The target is a SnoaL-like domain-containing protein: MKIIILVLSLSFFSFTFAQNHNGEKAEINKVVQQFKESIIKKDSVTFYSLFHENPVVWIGLVKDKTQQKRVELNPANTKNFFRDTYEIFFRGILEEKDATEEKFEDVQIINDEVIASVTFNYSFWFNNKMTNWGKEFWHLIKVDGKWKITSVVYSYELTKYYPKPK

The starting binder is a nanobody, numbered sequentially along its chain: EVQLVESGGGLVQPGGSLRLSCAASGFTFSGRAMSWVRQAPGKGLEWVATIDSDSSDKDYVDSVKGRFTISRDNAKKSLYLQMNSLRAEDTAVYYCARLTLFEHELDYRGQGTLVTVSS

Predicted structure:
Amino acid sequence: MKIIILVLSLSFFSFTFAQNHNGEKAEINKVVQQFKESIIKKDSVTFYSLFHENPVVWIGLVKDKTQQKRVELNPANTKNFFRDTYEIFFRGILEEKDATEEKFEDVQIINDEVIASVTFNYSFWFNNKMTNWGKEFWHLIKVDGKWKITSVVYSYELTKYYPKPK
Amino acid sequence: EVQLVESGGGLVQPGGSLRLSCAASGFTFSGRAMSWVRQAPGKGLEWVATIDSDSSDKDYVDSVKGRFTISRDNAKKSLYLQMNSLRAEDTAVYYCARLTLFEHELDYRGQGTLVTVSS
């Protein structure tokens, strides 16, 4: 009977060790929370600290339905692809007098011990009014014990043309 | 109050050059992407060029690529369009335009400056 109990204990240890990277997921989720909180608090020091120093991809793409509507209403709106930096984005947050918030839904983290992707549905809000919504993808690396964002790529609809489905 | 004031338009012969300027006030110029747009007589608005806030990314409509150069001086709060090898089809009123921070929509433009390319 003692040998059977010992074998069962080893089986439970093996199953427990199959959950690698849960500690890293918690660290990465902290980056997600700091990103969200820094936009609410307009905290540029925290926000800038989340990014790898050089180069960081920041790319936005207007989705096809919104782009068709934008061009219909103003033919000069033919550009649907925008490259920025995280500093340019956050200077916009700092300039904005209204309360700012990015809300995340269905956050998925895929990682090993040194690289990660984060994917989610987002919505952006000014004074509790949504202005745009879509999908956002991050890549991160772990450098010197810290997770840093190396790319942000997102696509979006403008709420004024296509409200987010409930 | 946001103000955008274009200047530098005029009459020029085909193959000539002009430099347009835009003076910006009433907002943090260095935090905004900026565009040039134009309107030919009897036509709708056409996008010409866009520059990001630190000049690291510039885009042009195909018809002006290699002939026009967009630039900015954030210290002077100024946007520029160097137009070389001008053609009759470049005749238009040219507008300096600001992009919204997050939607990248054109939210303000100036009064425009007329460029006429004619022999």
């Amino acid at each position: 009977m003692k040998i059977i109990i010992l074998v069962l204990s080893l089986s439970f240890f093996s199953f427990t060790f199959a959950q690698n990277h849960n500690g890293e997921k918690a660290e990465i989720n902290k980056v997600v929370q700091q990103f969200k909180e820094s936009i609410i608090k307009k905290d540029s020091v925290t926000f800038y600290s989340l990014f790898h120093e050089n180069p960081v991809v920041w790319i936005g793409l207007v989705k096809d339905k919104t782009q068709q509507k934008r061009v219909e209403l103003n033919p000069a709106n033919t550009k649907n692809f925008f490259r920025d930096t995280y500093e340019i984005f956050f200077r916009g947050i700092l300039e904005e007098k209204d309360a700012t918030e990015e809300k995340f839904e269905d956050v998925q983290i895929i990682n090993d011990e040194v690289i990660a992707s984060v994917t989610f549905n987002y919505s952006f809000w000014f004074n509790n009014k949504m202005t745009n919504w879509g999908k956002e993808f991050w890549h991160l690396i772990k450098v010197d014990g810290k997770w840093k964002i190396t790319s942000v790529v997102y696509s979006y609809e403008l709420t004024k043309y296509y409200p987010k489905p409930k | 109050e946001v103000q955008l004031v274009e200047s530098g338009g005029g009459l020029v012969q085909p193959g000539g050059s002009l430099r347009l300027s835009c003076a910006a006030s009433g907002f943090t110029f260095s935090g905004r992407a900026m565009s040039w747009v134009r309107q030919a007589p009897g036509k709708g608005l056409e996008w010409v060029a866009t520059i990001d806030s630190d000049s690291s990314d510039k885009d042009y409509v195909d018809s002006v690529k290699g002939r026009f150069t967009i630039s900015r001086d954030n210290a002077k709060k100024s946007l520029y369009l160097q137009m070389n090898s001008l053609r009759a089809e470049d005749t238009a009123v040219y507008y300096c335009a600001r992009l919204t921070l997050f939607e990248h929509e054109l939210d303000y433009r100036g009064q425009g400056t007329l460029v006429t390319v004619s022999s």

Every structure and binding outcome here is a computed prediction, not a measurement.

The first mutant combines three swaps in the binder: G31E in CDR1, and L101G and F102V in CDR3. In the starting design, G31 grazes the target's I88, L101 rests on its G92, and F102 nestles among its F89, G92, I93 and F126. Relative to the start, which is our template until something beats it, this mutant is predicted to bind worse. It has no reliable modelled pose. Shrinking two hydrophobic side chains plausibly costs packing, but the blame can't be pinned on any one swap.

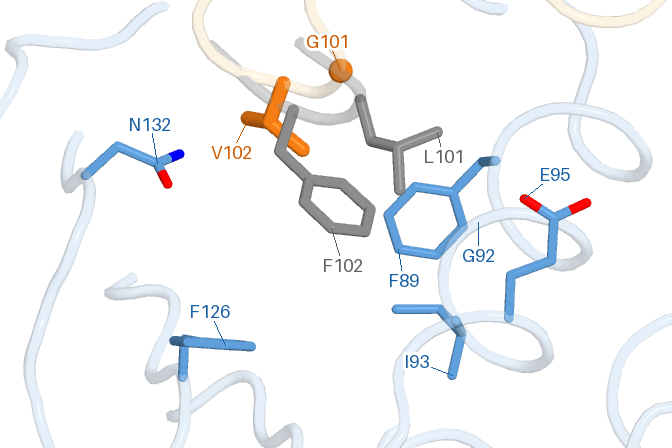
F102V and L101G near target residues F89, G92, I93 and F126, with old side chains gray, new ones orange and the target's residues blue. Throughout, dashed lines are the polar contacts of just the one model drawn; the text goes by what most predictions agree on, which may be fewer bonds.

H104E changes a CDR3 histidine that lies against the target's F82 and hydrogen bonds to its D84, its Y156 and, through the backbone, its R70. This binder is expected to hold the target less avidly than the template. Its placement is uncertain, but a glutamate would remove the ring and put a negative charge near D84, which seems a poor trade.

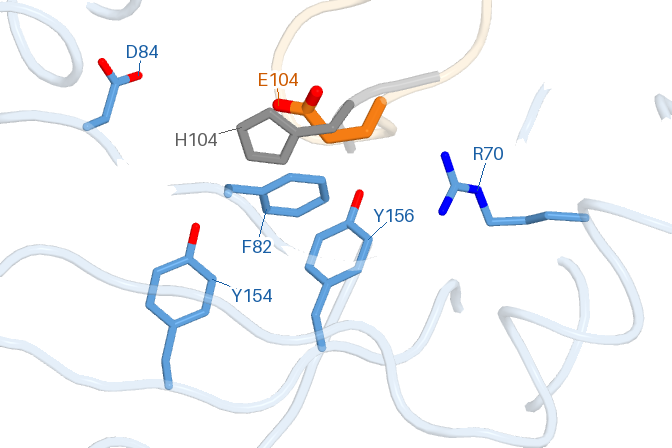
H104E with the target's R70, F82, D84 and Y156.

In CDR2, S53V replaces a serine that sits against I88 on a target helix. The prediction places it level with the template, so the serine stays. Valine touches the same isoleucine and finds no other partner, which may be why the added hydrophobic bulk makes little difference.

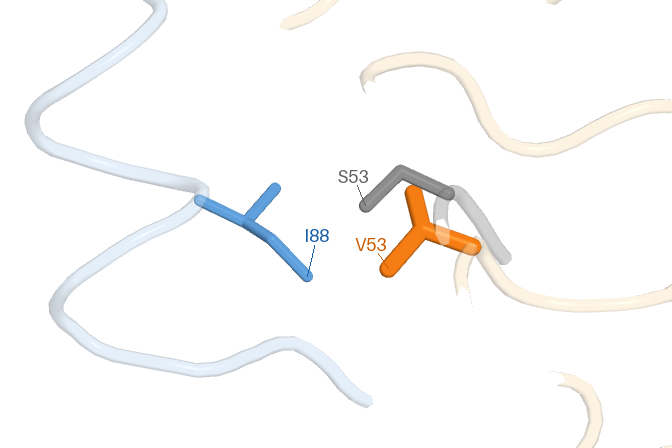
S53V beside the target's I88.

E105D shortens a CDR3 glutamate that leans on the target's R70 and L158 and forms salt bridges with its R70 and K160. In this mutant, the modelled interaction is preserved, and the template keeps E105. Aspartate gives up the packing but holds both salt bridges, suggesting that charge matters more here than length.

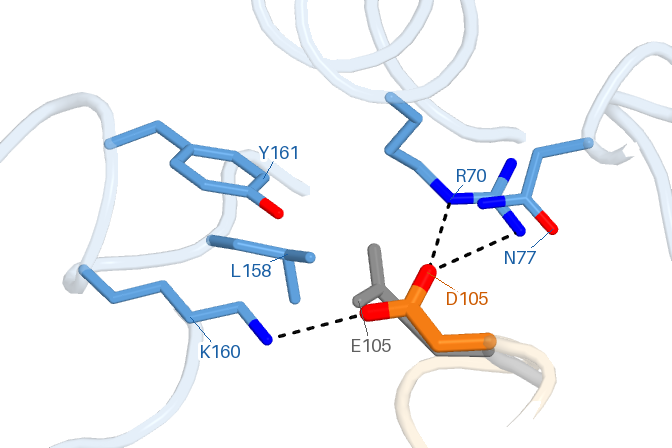
E105D among the target's R70, L158 and K160.

The next mutant carries S53G, D59N and F102Y. In the template, S53 touches the target's I88, D59 in CDR2 pairs with its K79, and F102 occupies the hydrophobic patch around its F89 and I93. I'd call this combination a predicted loser for binding. No trustworthy pose emerges. Neutralizing D59 could cost a salt bridge, and tyrosine's hydroxyl might sit badly in a greasy patch, but neither effect is tested alone.

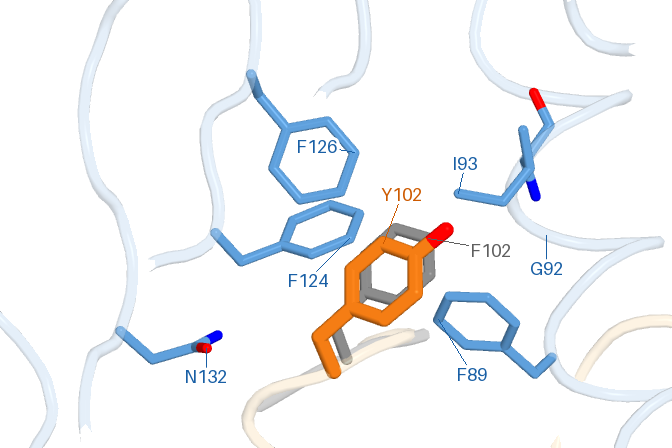
F102Y with the target's F89, G92, I93 and F126.

D57F puts an aromatic ring in place of a CDR2 aspartate that lies against the target's R83 and makes a salt bridge with it. The swap is predicted to enhance affinity, and it joins the template. The phenylalanine still touches R83 and also reaches the target's D84 and T85. Nearby, the binder's D54 picks up contact with the target's I88 and a salt bridge to its R91, while the binder's S53 eases away from I88. Broader packing and these neighboring adjustments seem to outweigh the lost charge pair.

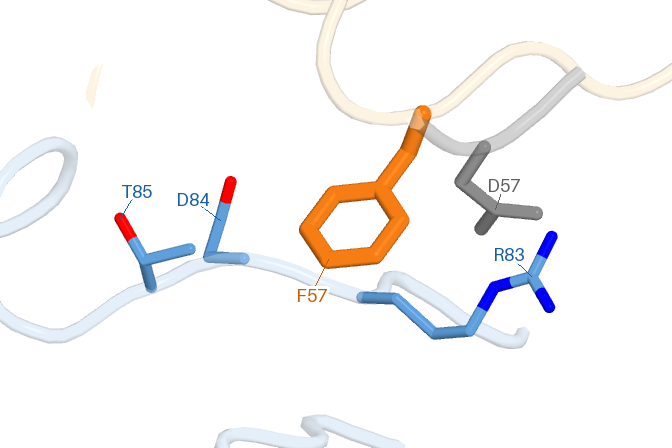
D57F alongside the target's R83, D84 and T85.

D54E lengthens the CDR2 aspartate that now meets the target's I88 and R91. Relative to the template, it is predicted to bind better, so it is carried forward. Glutamate keeps the I88 contact and the salt bridge, and it also lies along R91. A close approach between two negative charges, the binder's D52 and the target's D84, disappears as well. The gain could come from the longer reach, from that eased repulsion, or from both.

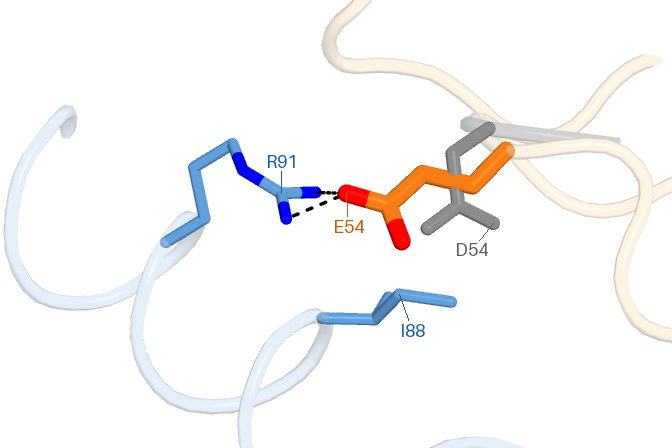
D54E with the target's I88 and R91.

S53A removes the hydroxyl from a binder serine that at this point only brushes the target's I88. The mutant is expected to bind about as avidly as the template, which stays unchanged. Alanine settles against I88, but so small a contact apparently adds little.

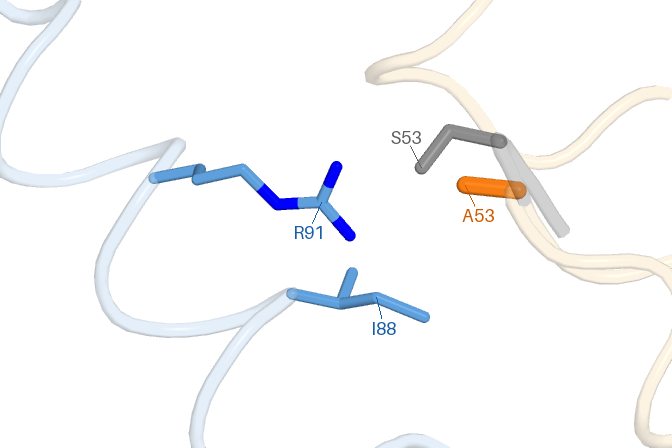
S53A near the target's I88 and R91.

E54K reverses the charge of the binder glutamate that touches the target's I88 and pairs with its R91. The calculation puts this mutant below the template. Lysine still reaches I88, but its positive charge now sits close to the arginine. Turning an attraction into a repulsion is the likely cost.

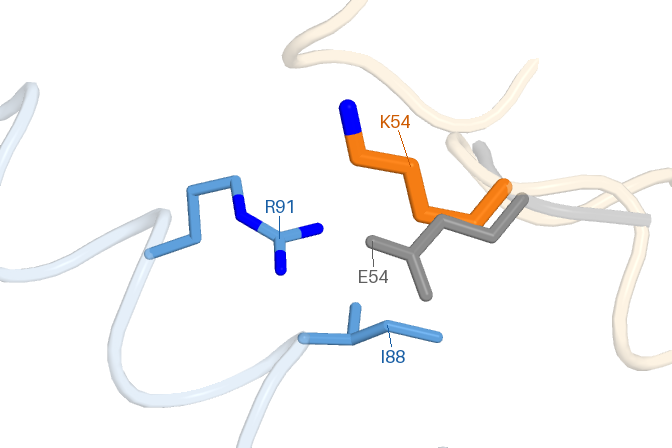
E54K next to the target's I88 and R91.

F57R replaces the binder ring that spans the target's R83, D84 and T85. Here the predicted interaction is greatly weakened. The new arginine contacts only R83, itself positively charged. With both aspartate and arginine trailing phenylalanine, this position seems to reward broad, uncharged packing over a charge of either sign.

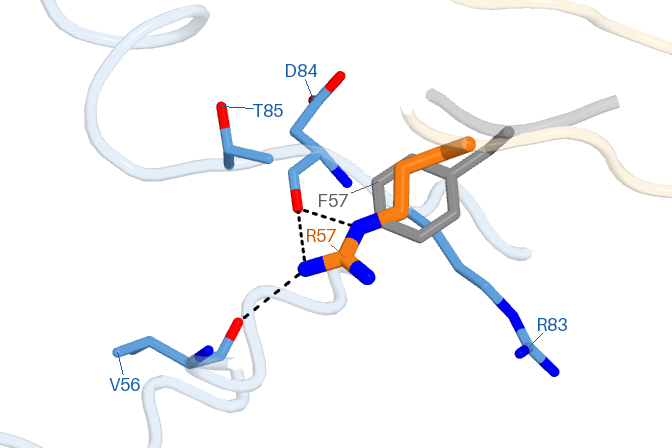
F57R with the target's R83, D84 and T85.

Back in CDR3, E105Y swaps out a glutamate that, in the current template, touches the target's L158, forms a salt bridge with its K160 and hydrogen bonds to its Y161. I'd call this one a predicted loser for binding, and by a wide margin. Tyrosine lies against the target's R70, L158 and K160 and hydrogen bonds to K160 and Y161, but the salt bridge is gone. Contacts shift elsewhere too: the binder's V37 leaves the target's A76, and the binder's D52 and E54 leave the target's I88. Extra local packing apparently can't make up for the missing charge and the altered fit.

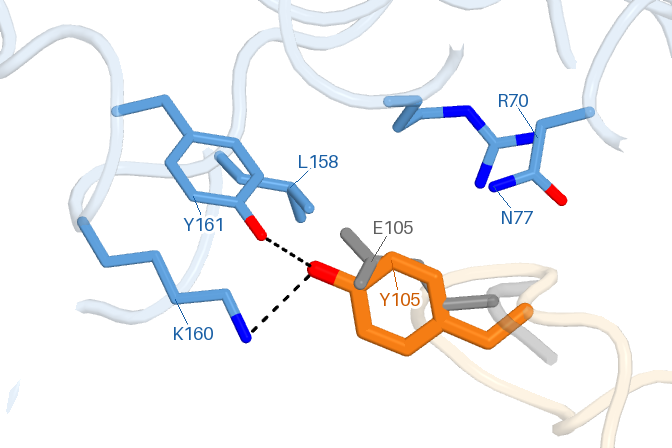
E105Y among the target's R70, L158, K160 and Y161.

D52T, S53Y and E105R arrive together. The binder's D52 rests on the target's I88, S53 skims that same residue, and E105 pairs with the target's K160. The trio is predicted to reduce affinity sharply. There is no dependable pose to inspect. An arginine facing K160 is a reasonable suspect, although either CDR2 swap could contribute.

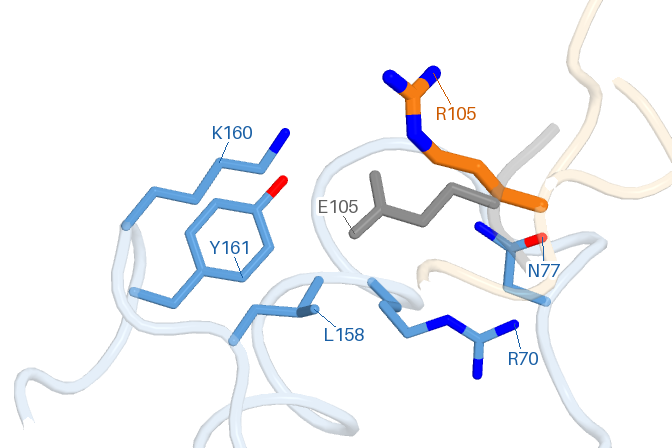
E105R near the target's R70, L158, K160 and Y161.

D52N turns the binder aspartate resting on the target's I88 into a neutral amide of nearly the same shape. Compared with the template, it is predicted to bind better, and it becomes the new template. The asparagine trades the I88 contact for a hydrogen bond to the target's D84. An amide can donate a hydrogen bond to a carboxylate that another carboxylate would repel, which likely explains the benefit.

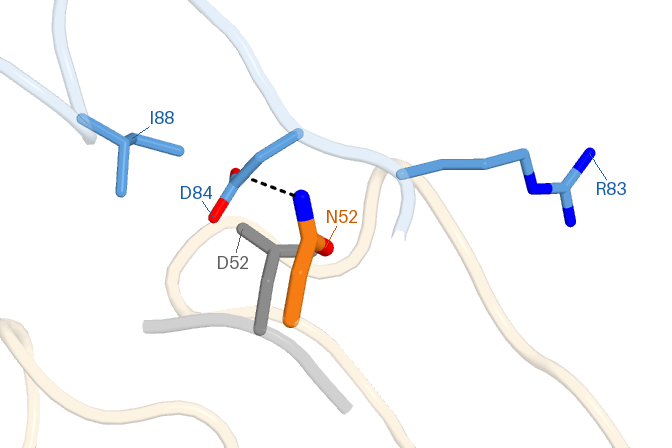
D52N with the target's R83, D84 and I88.

G31N adds a side chain at a CDR1 position that has no consistent contact with the target. This binder is expected to hold on about as avidly as the template, so the glycine remains. The asparagine does form a hydrogen bond with the target's E95. Perhaps that bond, at the edge of the interface, is worth little more than the ones both residues would make with water.

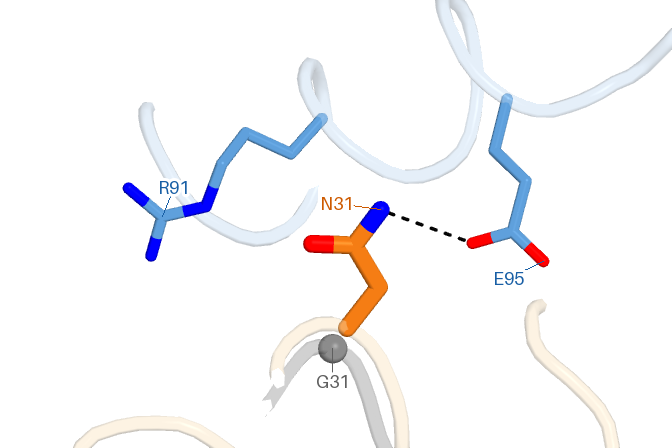
G31N near the target's R91 and E95.

H104M replaces the CDR3 histidine, which now sits on the target's F82, hydrogen bonds to its Y156 and makes a backbone hydrogen bond with its R70. The prediction ranks the mutant below the template. Methionine retains the F82 contact and the backbone bond but loses the bond to Y156. Elsewhere, the binder's E103 gains a salt bridge to the target's K160, while the binder's E54 lets go of the target's I88 and R91. Since glutamate also falls short here, histidine's combination of a ring and a hydrogen-bonding group looks important.

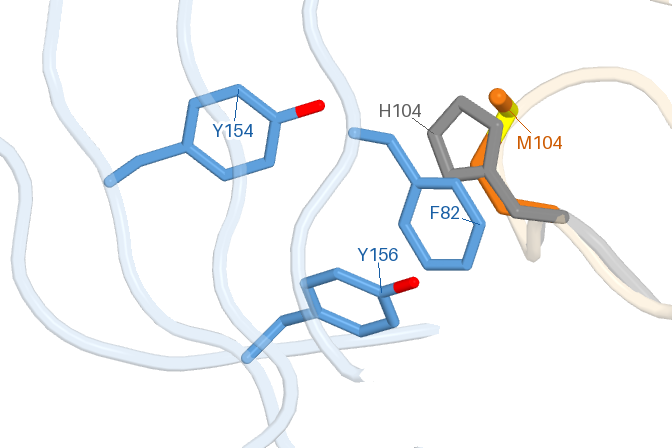
H104M with the target's F82, Y154 and Y156.

Another mutant combines F57R, D59N and E105M. In the template, F57 covers the target's R83 and D84, D59 touches its F81 and forms salt bridges with its K79 and R83, and E105 pairs with its R70 and K160. The computed interaction is much weaker, and the binder can't be placed with any confidence. F57R was already costly alone, and removing two acids that face positive residues may add to the damage.

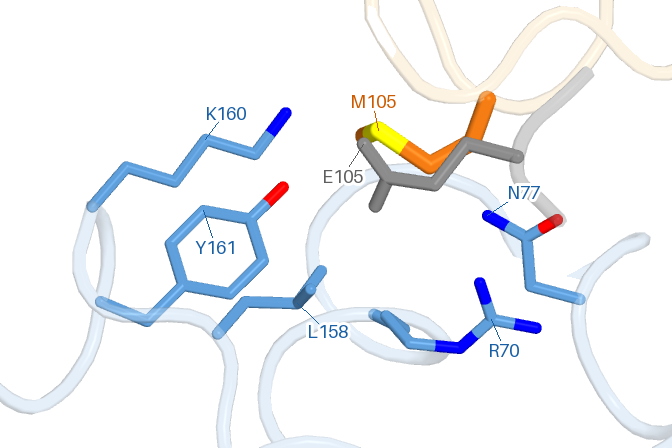
E105M near the target's R70, L158 and K160, with the mutant laid onto the earlier design's pose.

E54D returns to aspartate at the CDR2 position where glutamate contacts the target's I88 and pairs with its R91. The swap is predicted to be neutral for affinity, and the template keeps E54. Aspartate holds on to I88 but loses the salt bridge, so the contacts alone don't explain the tie. One possibility is that glutamate's earlier advantage came from easing repulsion at the binder's D52, which is now an uncharged asparagine.

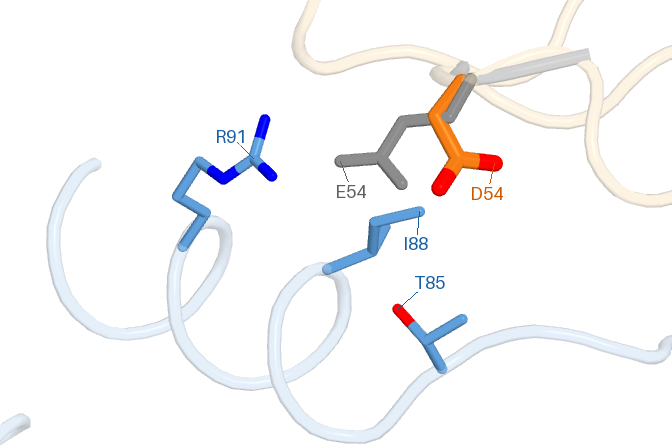
E54D with the target's T85, I88 and R91.

S53A and E54D now appear together with L101R. In the template, S53 grazes the target's I88, E54 meets its I88 and R91, and L101 lies on its G92. I'd call this mutant a predicted winner for binding, and all three swaps are kept. A53 and D54 both touch I88, while R101 maintains the G92 contact and adds a salt bridge to the target's E95. The binder's K58 also gains a backbone hydrogen bond to the target's R83, and the binder's E105 loses its bridge to the target's R70. The two CDR2 swaps were each neutral earlier, which hints at a role for the new charge pair, but L101R is never tested alone, so the credit belongs to the combination.

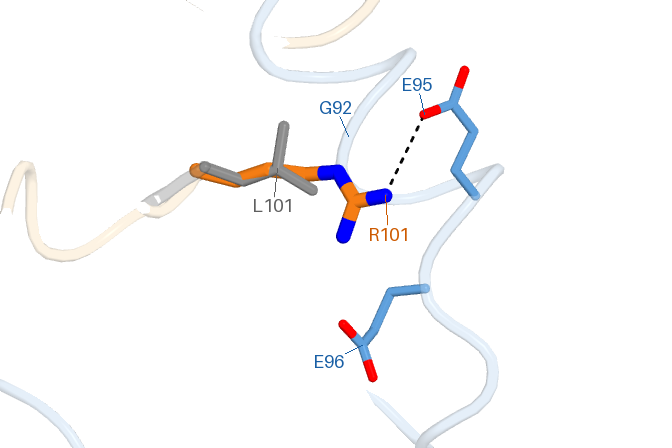
L101R beside the target's G92, E95 and E96.

That mutant is the best design overall. It differs from the start by D52N, S53A, D57F and L101R, with position 54 back at its original aspartate. Its interface is modelled with confidence, and it is predicted to bind far better than the starting nanobody.

Its sequence is: EVQLVESGGGLVQPGGSLRLSCAASGFTFSGRAMSWVRQAPGKGLEWVATINADSSFKDYVDSVKGRFTISRDNAKKSLYLQMNSLRAEDTAVYYCARLTRFEHELDYRGQGTLVTVSS

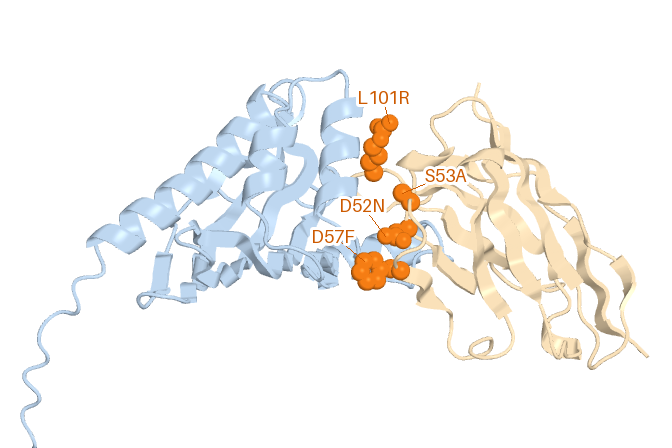
The final complex, with the target pale blue, the binder pale orange and the side chains that differ from the start shown as orange spheres.

So what does this target want from a binder? In CDR3, the predictions favor a histidine at 104 that can both rest on the target's F82 and hydrogen bond to its Y156, and an acid of either length at 105, facing its K160. They also favor keeping F102 in the hydrophobic patch formed by the target's F89, I93 and F126, with an arginine at 101 within reach of its E95, though both of these positions were changed only alongside others.

In CDR2, the predictions favor a phenylalanine at 57 over the target's R83 and D84, and a neutral hydrogen bond donor at 52 for D84. The best design also keeps an acid at 59, paired with the target's K79 and R83, and once N52 is present either acid serves at 54. Binder position 53 accepts serine, alanine or valine, and 31 tolerates asparagine. The framework's V37, L45 and W47, never varied, supply hydrophobic contact around the target's A76.

The changes to avoid, by these predictions, are a positive charge at binder position 54 or 57, replacing the histidine at 104, and giving up the negative charge at 105, even for a larger side chain that touches more of the target.